Side-chain swaps in a minibinder against a DUF86 domain-containing protein from Shinella

Target sequence: MFSPNRFEKNACVAKSNGIGSLPSKRPAKRLHDIIDNIDLIRDYTAGMDFDAFLADRKTMGATERCLLRISEASIKLDDFVEIQMPDIDWPGIRGLGNVIRHAYDQLEPRAVWAIVTDKLEPLLAATRETLARIEAE

Starting binder sequence: GRERRRRRLFWKIFLAYLLFITRIRRKGLDPDSPEYKELIESFERFLDGVERGEFDEEEGEELYARLKRAKKRL

Co-folded model of the target and the binder:
Amino acid sequence: MFSPNRFEKNACVAKSNGIGSLPSKRPAKRLHDIIDNIDLIRDYTAGMDFDAFLADRKTMGATERCLLRISEASIKLDDFVEIQMPDIDWPGIRGLGNVIRHAYDQLEPRAVWAIVTDKLEPLLAATRETLARIEAE
Amino acid sequence: GRERRRRRLFWKIFLAYLLFITRIRRKGLDPDSPEYKELIESFERFLDGVERGEFDEEEGEELYARLKRAKKRL
């Protein structure tokens, strides 16, 4: 959480550069949401290969819900995630949430599995790193 | 950089495919028909390549364009 602090009567205004910490409390909560939902997907899919995933409609549905929550958290974080984690493709993550919201049935399983196996670990690592840095500030 | 460009292109292809296959399913069309099957198989080969660490940007841009056109015709 960043609290933009008070000003002294003689405070120098030259320090306004780099006001990128707004609003710090909401970023931590949303970063926790991302982490928690990635961890849930990892729990749901632990020990599975694609054939096991394809055979488990409940796990597929739960995974899609978690992906939607991750996408929604990224939308609420707005530009914060692009600034703090520029190596994650946030337009892609937000676009995925849009597809999930407009799909009436489960997404194509091979596509969902590709996200689970290839994209979640880098996202988790980056998000944990960012959260730790913010909480130490 | 090259890695950022490849990540962006991956997501463009990925999302284009999801929109395409979702529309086929909503319209009750047969994904095994010749005009869809070849494109679906191309996407699956793309994913297989990515899993092996292979990423041909030129082929990826062509796949993206094909997916966009196919979805628009639906």

All structures and binding outcomes described here were predicted by computer, and none was measured.

1. The L47A swap shortened a leucine in the binder's second helix that rested against target A114. The variant was a much poorer predicted binder than the starting design, which remained the incumbent. A47 kept no consistent contact with the target. Because A114 offers only a methyl group, the binder probably had to supply a side chain of the right reach to close the gap between the helices.

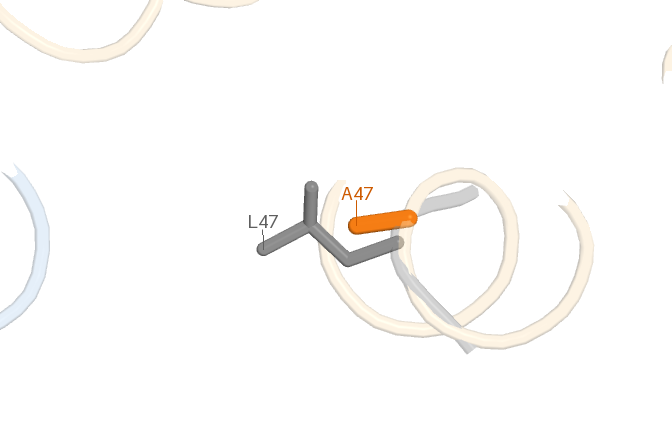
The L47A site, with the old binder laid onto the new pose, the old side chain gray and the new one orange; target residues, blue in the close-ups, were too distant to be drawn here. Here and below, any dashes link polar atoms that lie close in one sampled model; the text counts only contacts that most of the models share.

2. L15F placed an aromatic ring in the binder's first helix, where leucine had lain against target G95 and L96. The swap was computed to be strongly unfavorable. The variant could not be placed on the target with confidence, so its contacts were unknown. Glycine leaves the target helix exposed to close approach, and a rigid ring may have fitted that surface less well than leucine.

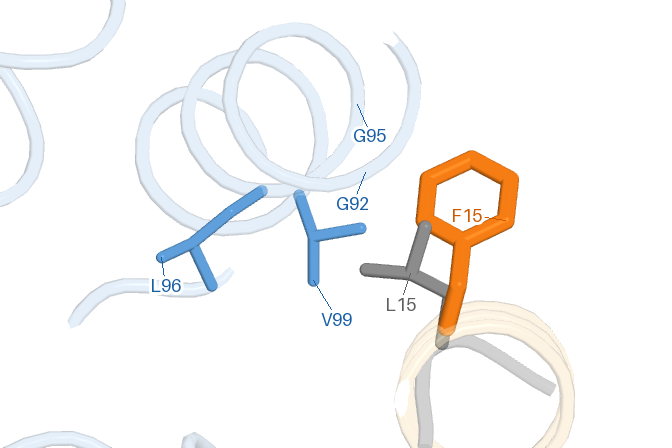
L15F beside target G92, G95, L96 and V99.

3. In L15S, the same binder leucine over target G95 and L96 became a small, polar serine. This variant was a far poorer predicted binder than the incumbent. It too lacked a reliable bound arrangement. Serine presumably left uncovered the nonpolar surface that leucine had buried.

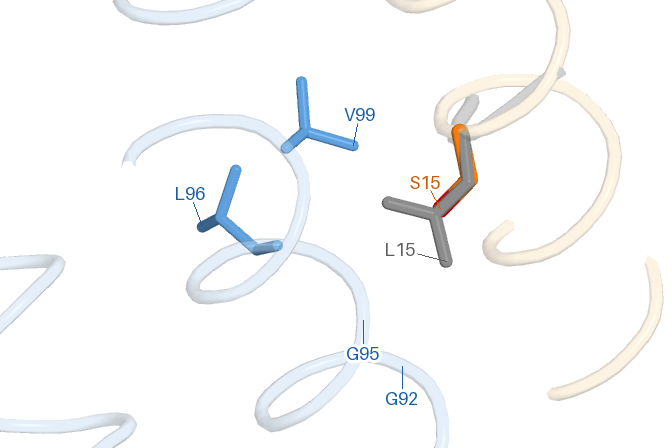
L15S, with the variant laid onto the earlier design's pose, near target G92, G95, L96 and V99.

4. P31R replaced a proline in a binder loop that had no lasting contact with the target. The variant was a better predicted binder and became the incumbent. R31 formed a salt bridge with target E108, an acidic loop residue within reach of its long side chain. That pairing may have helped, but removing proline also frees the backbone, and this swap did not separate the two effects.

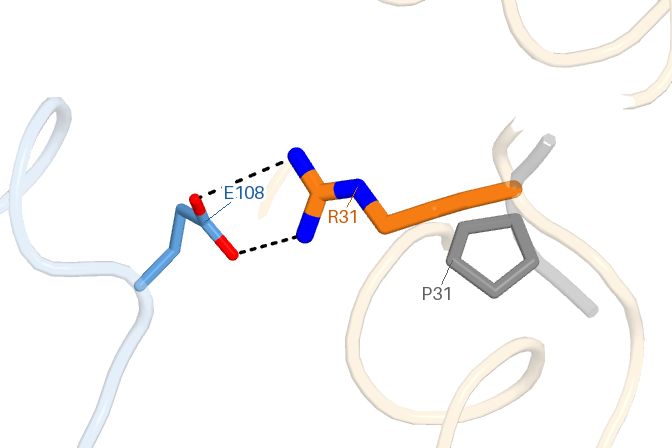
P31R and target E108.

5. Binder L18, in the first helix, sat against both V99 and A111 of the target, and L18N substituted a polar amide. The change was computed to be unfavorable. N18 retained V99 but lost A111. Elsewhere, binder F14 replaced L15 against target L96, while binder Y17 and F43 met target E108 and A111, respectively. These adjustments apparently did not make up for a leucine spanning two target helices.

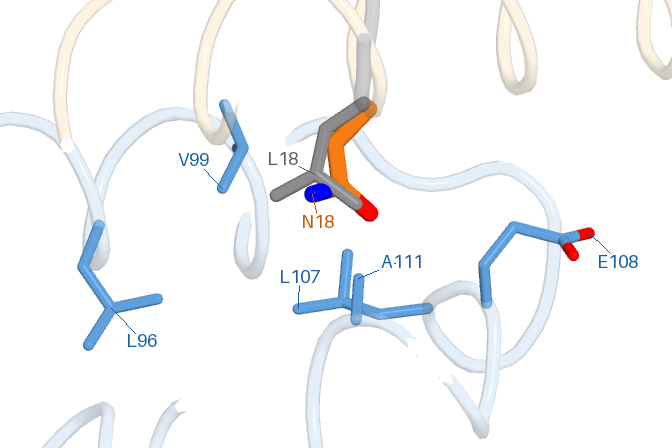
L18N among target L96, V99, L107, E108 and A111.

6. L18V kept the position nonpolar but shortened the binder side chain that linked target V99 and A111. The result was a poorer predicted binder than the incumbent. Like asparagine, valine touched only V99, and binder F14 again took over target L96 from L15. The shared pattern suggested that hydrophobicity alone was insufficient and that leucine's length and shape were needed to reach A111.

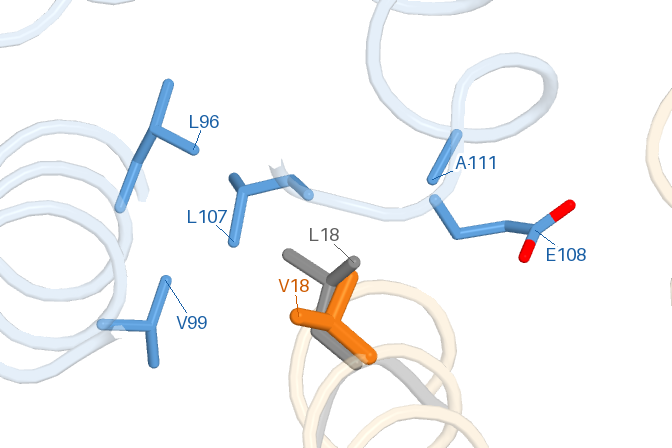
L18V among target L96, V99, L107, E108 and A111.

7. In the incumbent, R26 of the binder's first helix donated a hydrogen bond to the backbone of target H102. Its replacement, R26N, was computed to be unfavorable. N26 merely grazed target Y104. Asparagine can also donate hydrogen bonds, so the likely shortcoming was its inability to reach the end of that target helix.

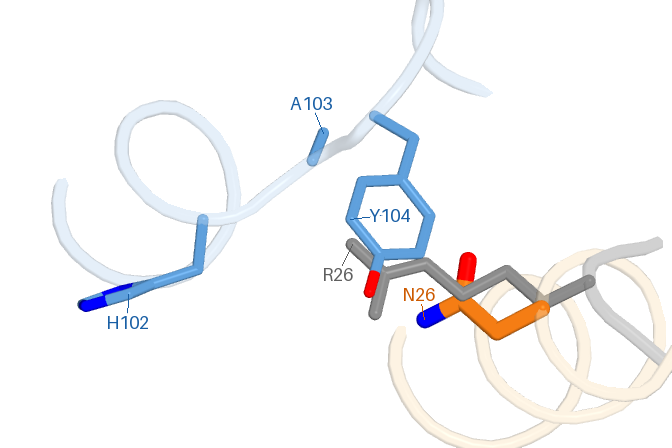
R26N near target H102, A103 and Y104.

8. R25V exchanged the neighboring binder arginine, which was hydrogen-bonded to the backbone of target Q106, for valine. This made a poorer predicted binder. V25 had only a marginal contact with target D105. A short nonpolar side chain cannot donate that bond, and it probably suited a loop bearing the acidic D105 and E108 less well than a long, positive one.

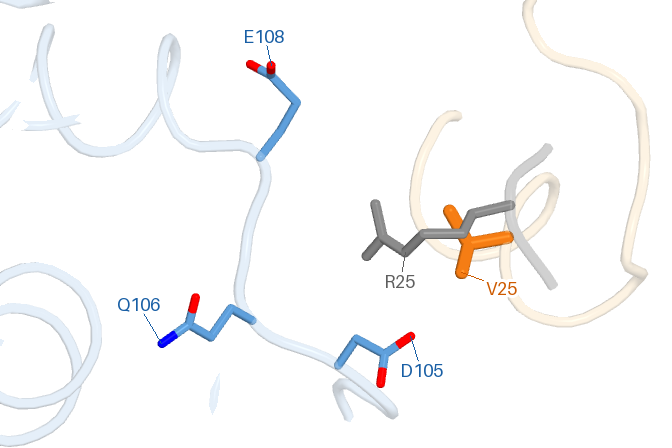
R25V near target D105, Q106 and E108.

9. L47F enlarged the binder's second-helix leucine, which in the incumbent lay against target R110 and A114. The swap was computed to be highly unfavorable. F47 kept R110 but lost A114, and the first helix rearranged its contacts: binder F10, F14 and Y17 gained target I115, L96 and E108, respectively, while binder I21 lost E108. Both alanine and phenylalanine had forfeited A114, which pointed to a site with a narrow tolerance for size.

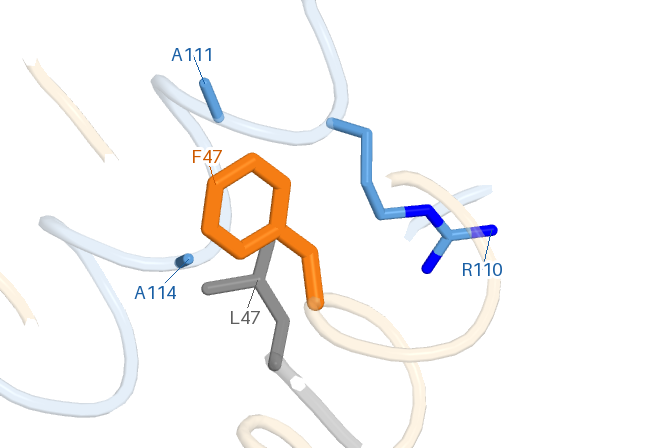
L47F beside target R110, A111 and A114.

10. Binder I21, in the first helix, leaned on target E108, and I21L replaced it with its isomer. The variant was a much poorer predicted binder than the incumbent. No dependable pose emerged, so contacts could not explain the size of the loss. Isoleucine branches closer to the backbone than leucine, and that shape may have mattered either against the target or within the binder.

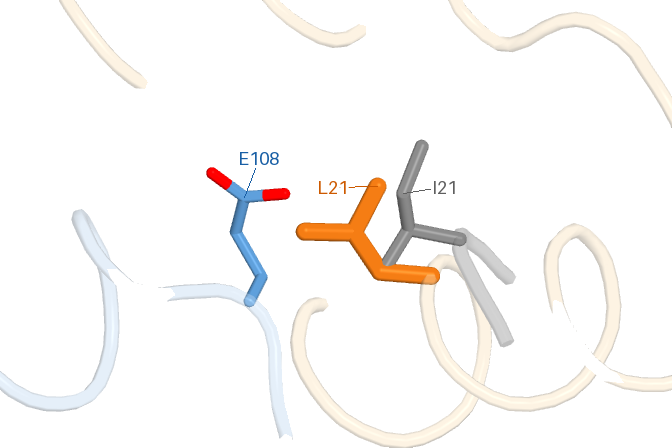
I21L and target E108.

11. L15K introduced a positive charge where the incumbent's leucine covered target G92, G95 and L96. Its computed effect was strongly unfavorable. As with phenylalanine and serine, the bound arrangement was too uncertain to interpret. None of those three target residues has a charge to pair with, and a flexible lysine was probably a poor substitute for compact nonpolar packing.

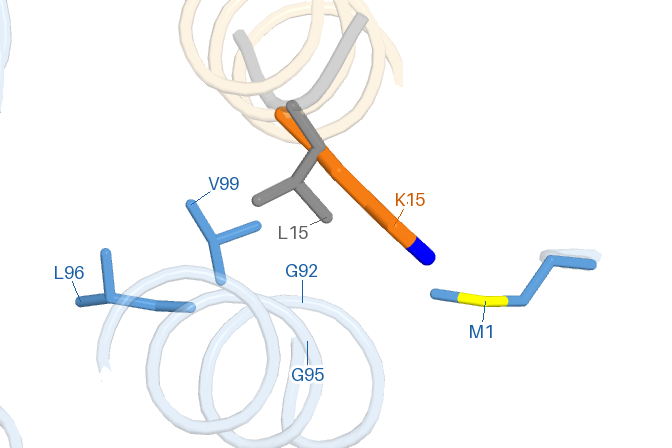
L15K with target M1, G92, G95, L96 and V99.

12. Early in the binder's first helix, R8 formed a salt bridge with target D89. Changing it to tyrosine, R8Y, gave a poorer predicted binder. Y8 scarcely touched D89, and farther along the helix binder R26 lost its hydrogen bond to the backbone of target H102. The bulky ring seemed to offer the aspartate no useful polar partner, although the distant loss may also have contributed.

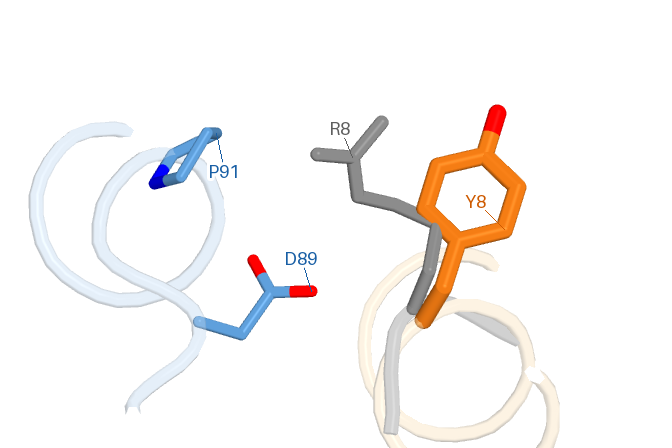
R8Y near target D89 and P91.

13. F10M replaced a first-helix phenylalanine of the binder, which lay against target K119, with a flexible methionine. The swap was computed to be very unfavorable. M10 only brushed target D118 and K119, while binder F14 left target A111 for A114 and K119. The broad ring had probably provided a good surface for the hydrocarbon part of the lysine and helped keep the neighboring phenylalanine in place.

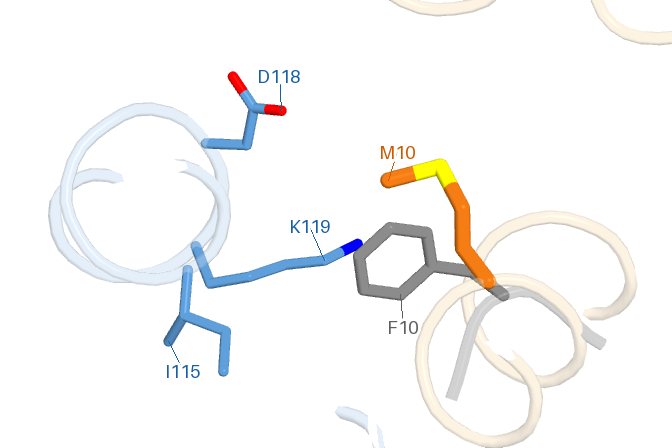
F10M beside target I115, D118 and K119.

14. R7E reversed the charge of a first-helix binder residue that touched target D87, forming both a salt bridge and a hydrogen bond to its backbone. The variant was a better predicted binder and succeeded the incumbent, carrying P31R with it. E7 formed a salt bridge with target K119. Binder R4 moved against target P86 and D87, and binder F10 gained target I115. The likely advantage was that glutamate engaged a basic partner while another arginine took over the acidic one.

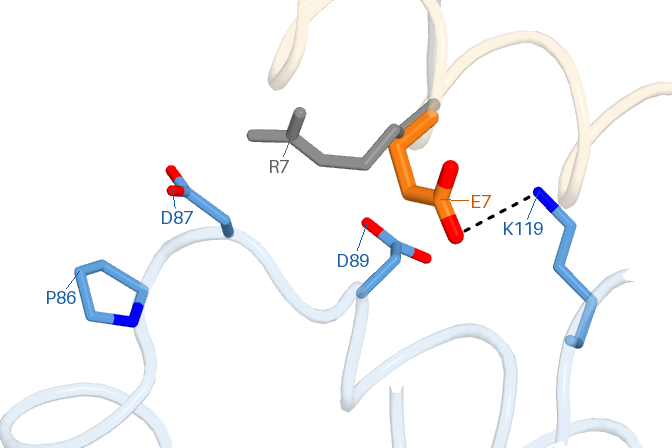
R7E among target P86, D87, D89 and K119.

15. In R8N, a small neutral amide replaced the binder arginine that touched and salt-bridged target D89. The swap was computed to be roughly neutral and was not carried forward. N8 made a hydrogen bond to D89. Set beside the tyrosine result, obtained on an earlier incumbent, this suggested that the position needed a well-placed polar contact but not necessarily a charge.

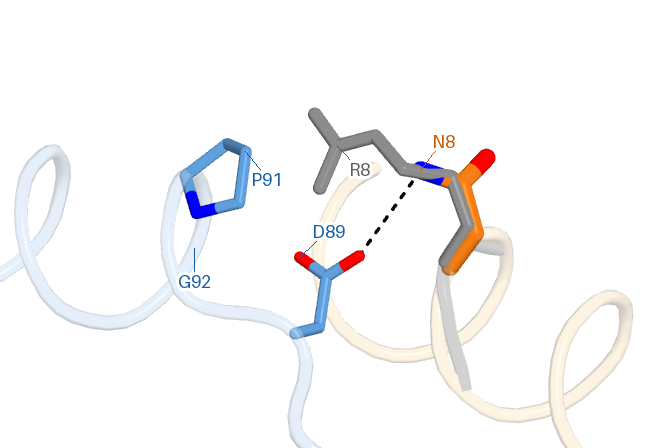
R8N near target D89, P91 and G92.

16. R31L put leucine in place of the binder loop arginine that paired with target E108. The variant was neither a better nor a poorer predicted binder to any clear degree, and the incumbent stood. L31 had no persistent target contact. E108 also lost its packing against binder I21 and its salt bridge with binder R25, and it lay near the like-charged binder E44. The contacts did not explain this tolerance. The R31 salt bridge appeared dispensable, so the earlier gain may have owed more to removing proline.

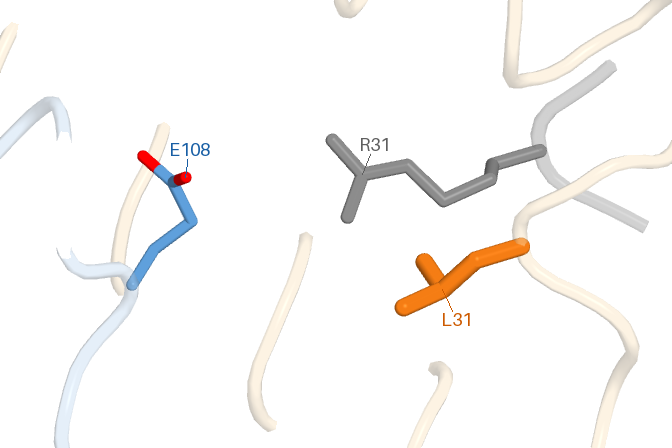
R31L and target E108.

17. L15R placed arginine at the binder position that covered target G92, G95 and L96. It was computed to be unfavorable. R15 made only glancing contacts with target G95 and N98, while binder R8 lost its salt bridge to target D89 and binder R25 its hydrogen bond to the backbone of target Q106. Aromatic, small polar and basic replacements had all fallen short, implying that this patch favored both the size and the nonpolar character of leucine.

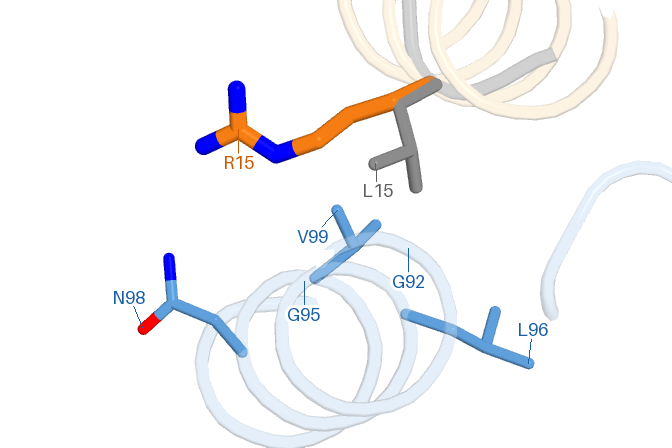
L15R with target G92, G95, L96, N98 and V99.

18. R73K exchanged one basic residue for another in the binder's third helix, at a position with no regular target contact. Predicted binding was essentially unchanged, and the incumbent was retained. K73 likewise stayed clear of the target, as might be expected of a conservative swap away from the interface. The salt bridge between binder R25 and target E108 disappeared without evident cost.

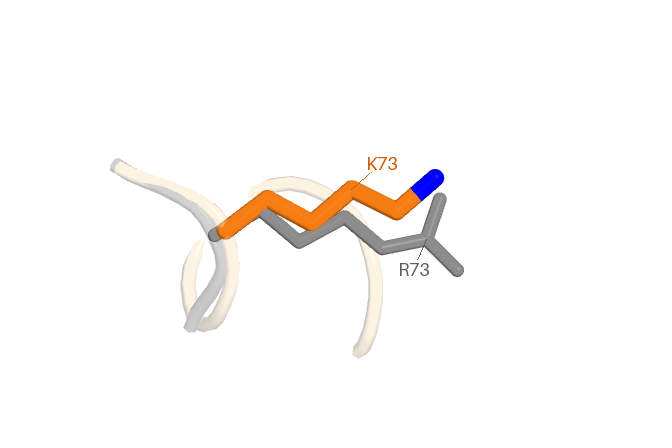
R73K, with no target residue close enough to be drawn.

19. Binder E51, in the second helix, had only slight contact with target R110 and D118, and E51H changed it to histidine. The swap was computed to be favorable, and the variant became the incumbent. H51 rested against D118 and formed a hydrogen bond with it. The gain plausibly came from replacing a negative charge near an aspartate with a ring able to donate a hydrogen bond.

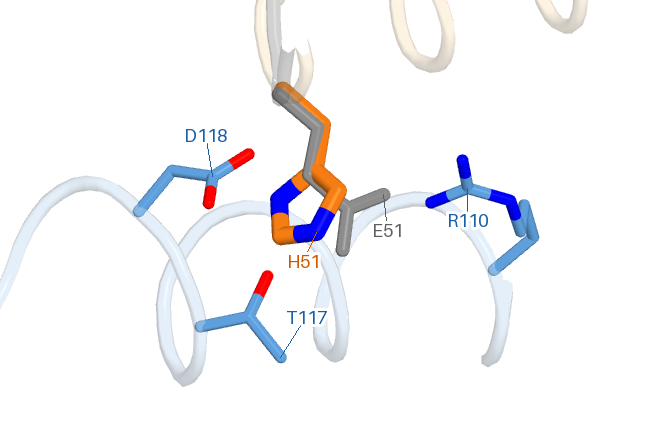
E51H near target R110, T117 and D118.

The best design overall was R7E/P31R/E51H, a far better predicted binder than the starting design, with a confidently modelled interface.

Final binder sequence: GRERRRERLFWKIFLAYLLFITRIRRKGLDRDSPEYKELIESFERFLDGVHRGEFDEEEGEELYARLKRAKKRL

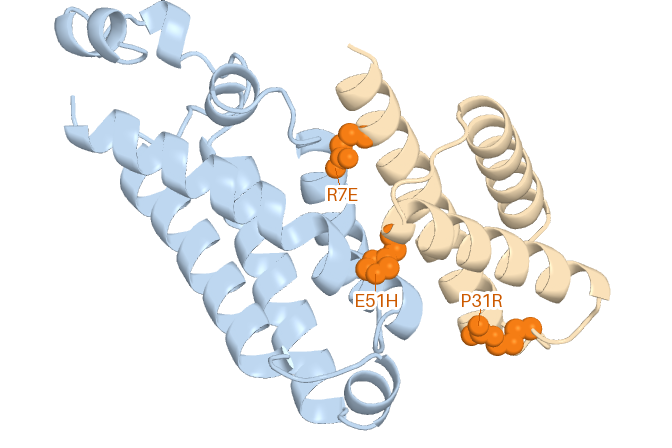
The final complex, with the target pale blue, the binder pale orange and the side chains that differ from the start shown as orange spheres.

The predictions favored a closely fitted nonpolar core against the target's two helices. On the binder, this meant leucine at 15 over target G92, G95 and L96, leucine at 18 between target V99 and A111, and leucine at 47 against target R110 and A114. Phenylalanine was preferred at binder position 10, against target I115 and K119, and isoleucine at 21, beside target E108. Binder W11 and F14 also packed into this core, but neither was swapped, so their importance rested on contacts alone.

Around the core, the predictions favored polar side chains matched to nearby target groups. In the binder these were glutamate at 7 for target K119, arginine or asparagine at 8 for target D89, and histidine at 51 for target D118. Long arginines at binder positions 25 and 26 reached the target backbone at Q106 and H102. Binder R4 and D48 made untested salt bridges with target D87 and R110, while binder position 31 accepted arginine or leucine about equally, with arginine preferred to proline.

The changes to avoid, by these predictions, were resizing or reshaping the core side chains, making binder positions 15 or 18 polar, shortening the arginines at 25 and 26, and placing tyrosine at 8. All the computed gains came from the margins of the interface, with the core residues left as they were.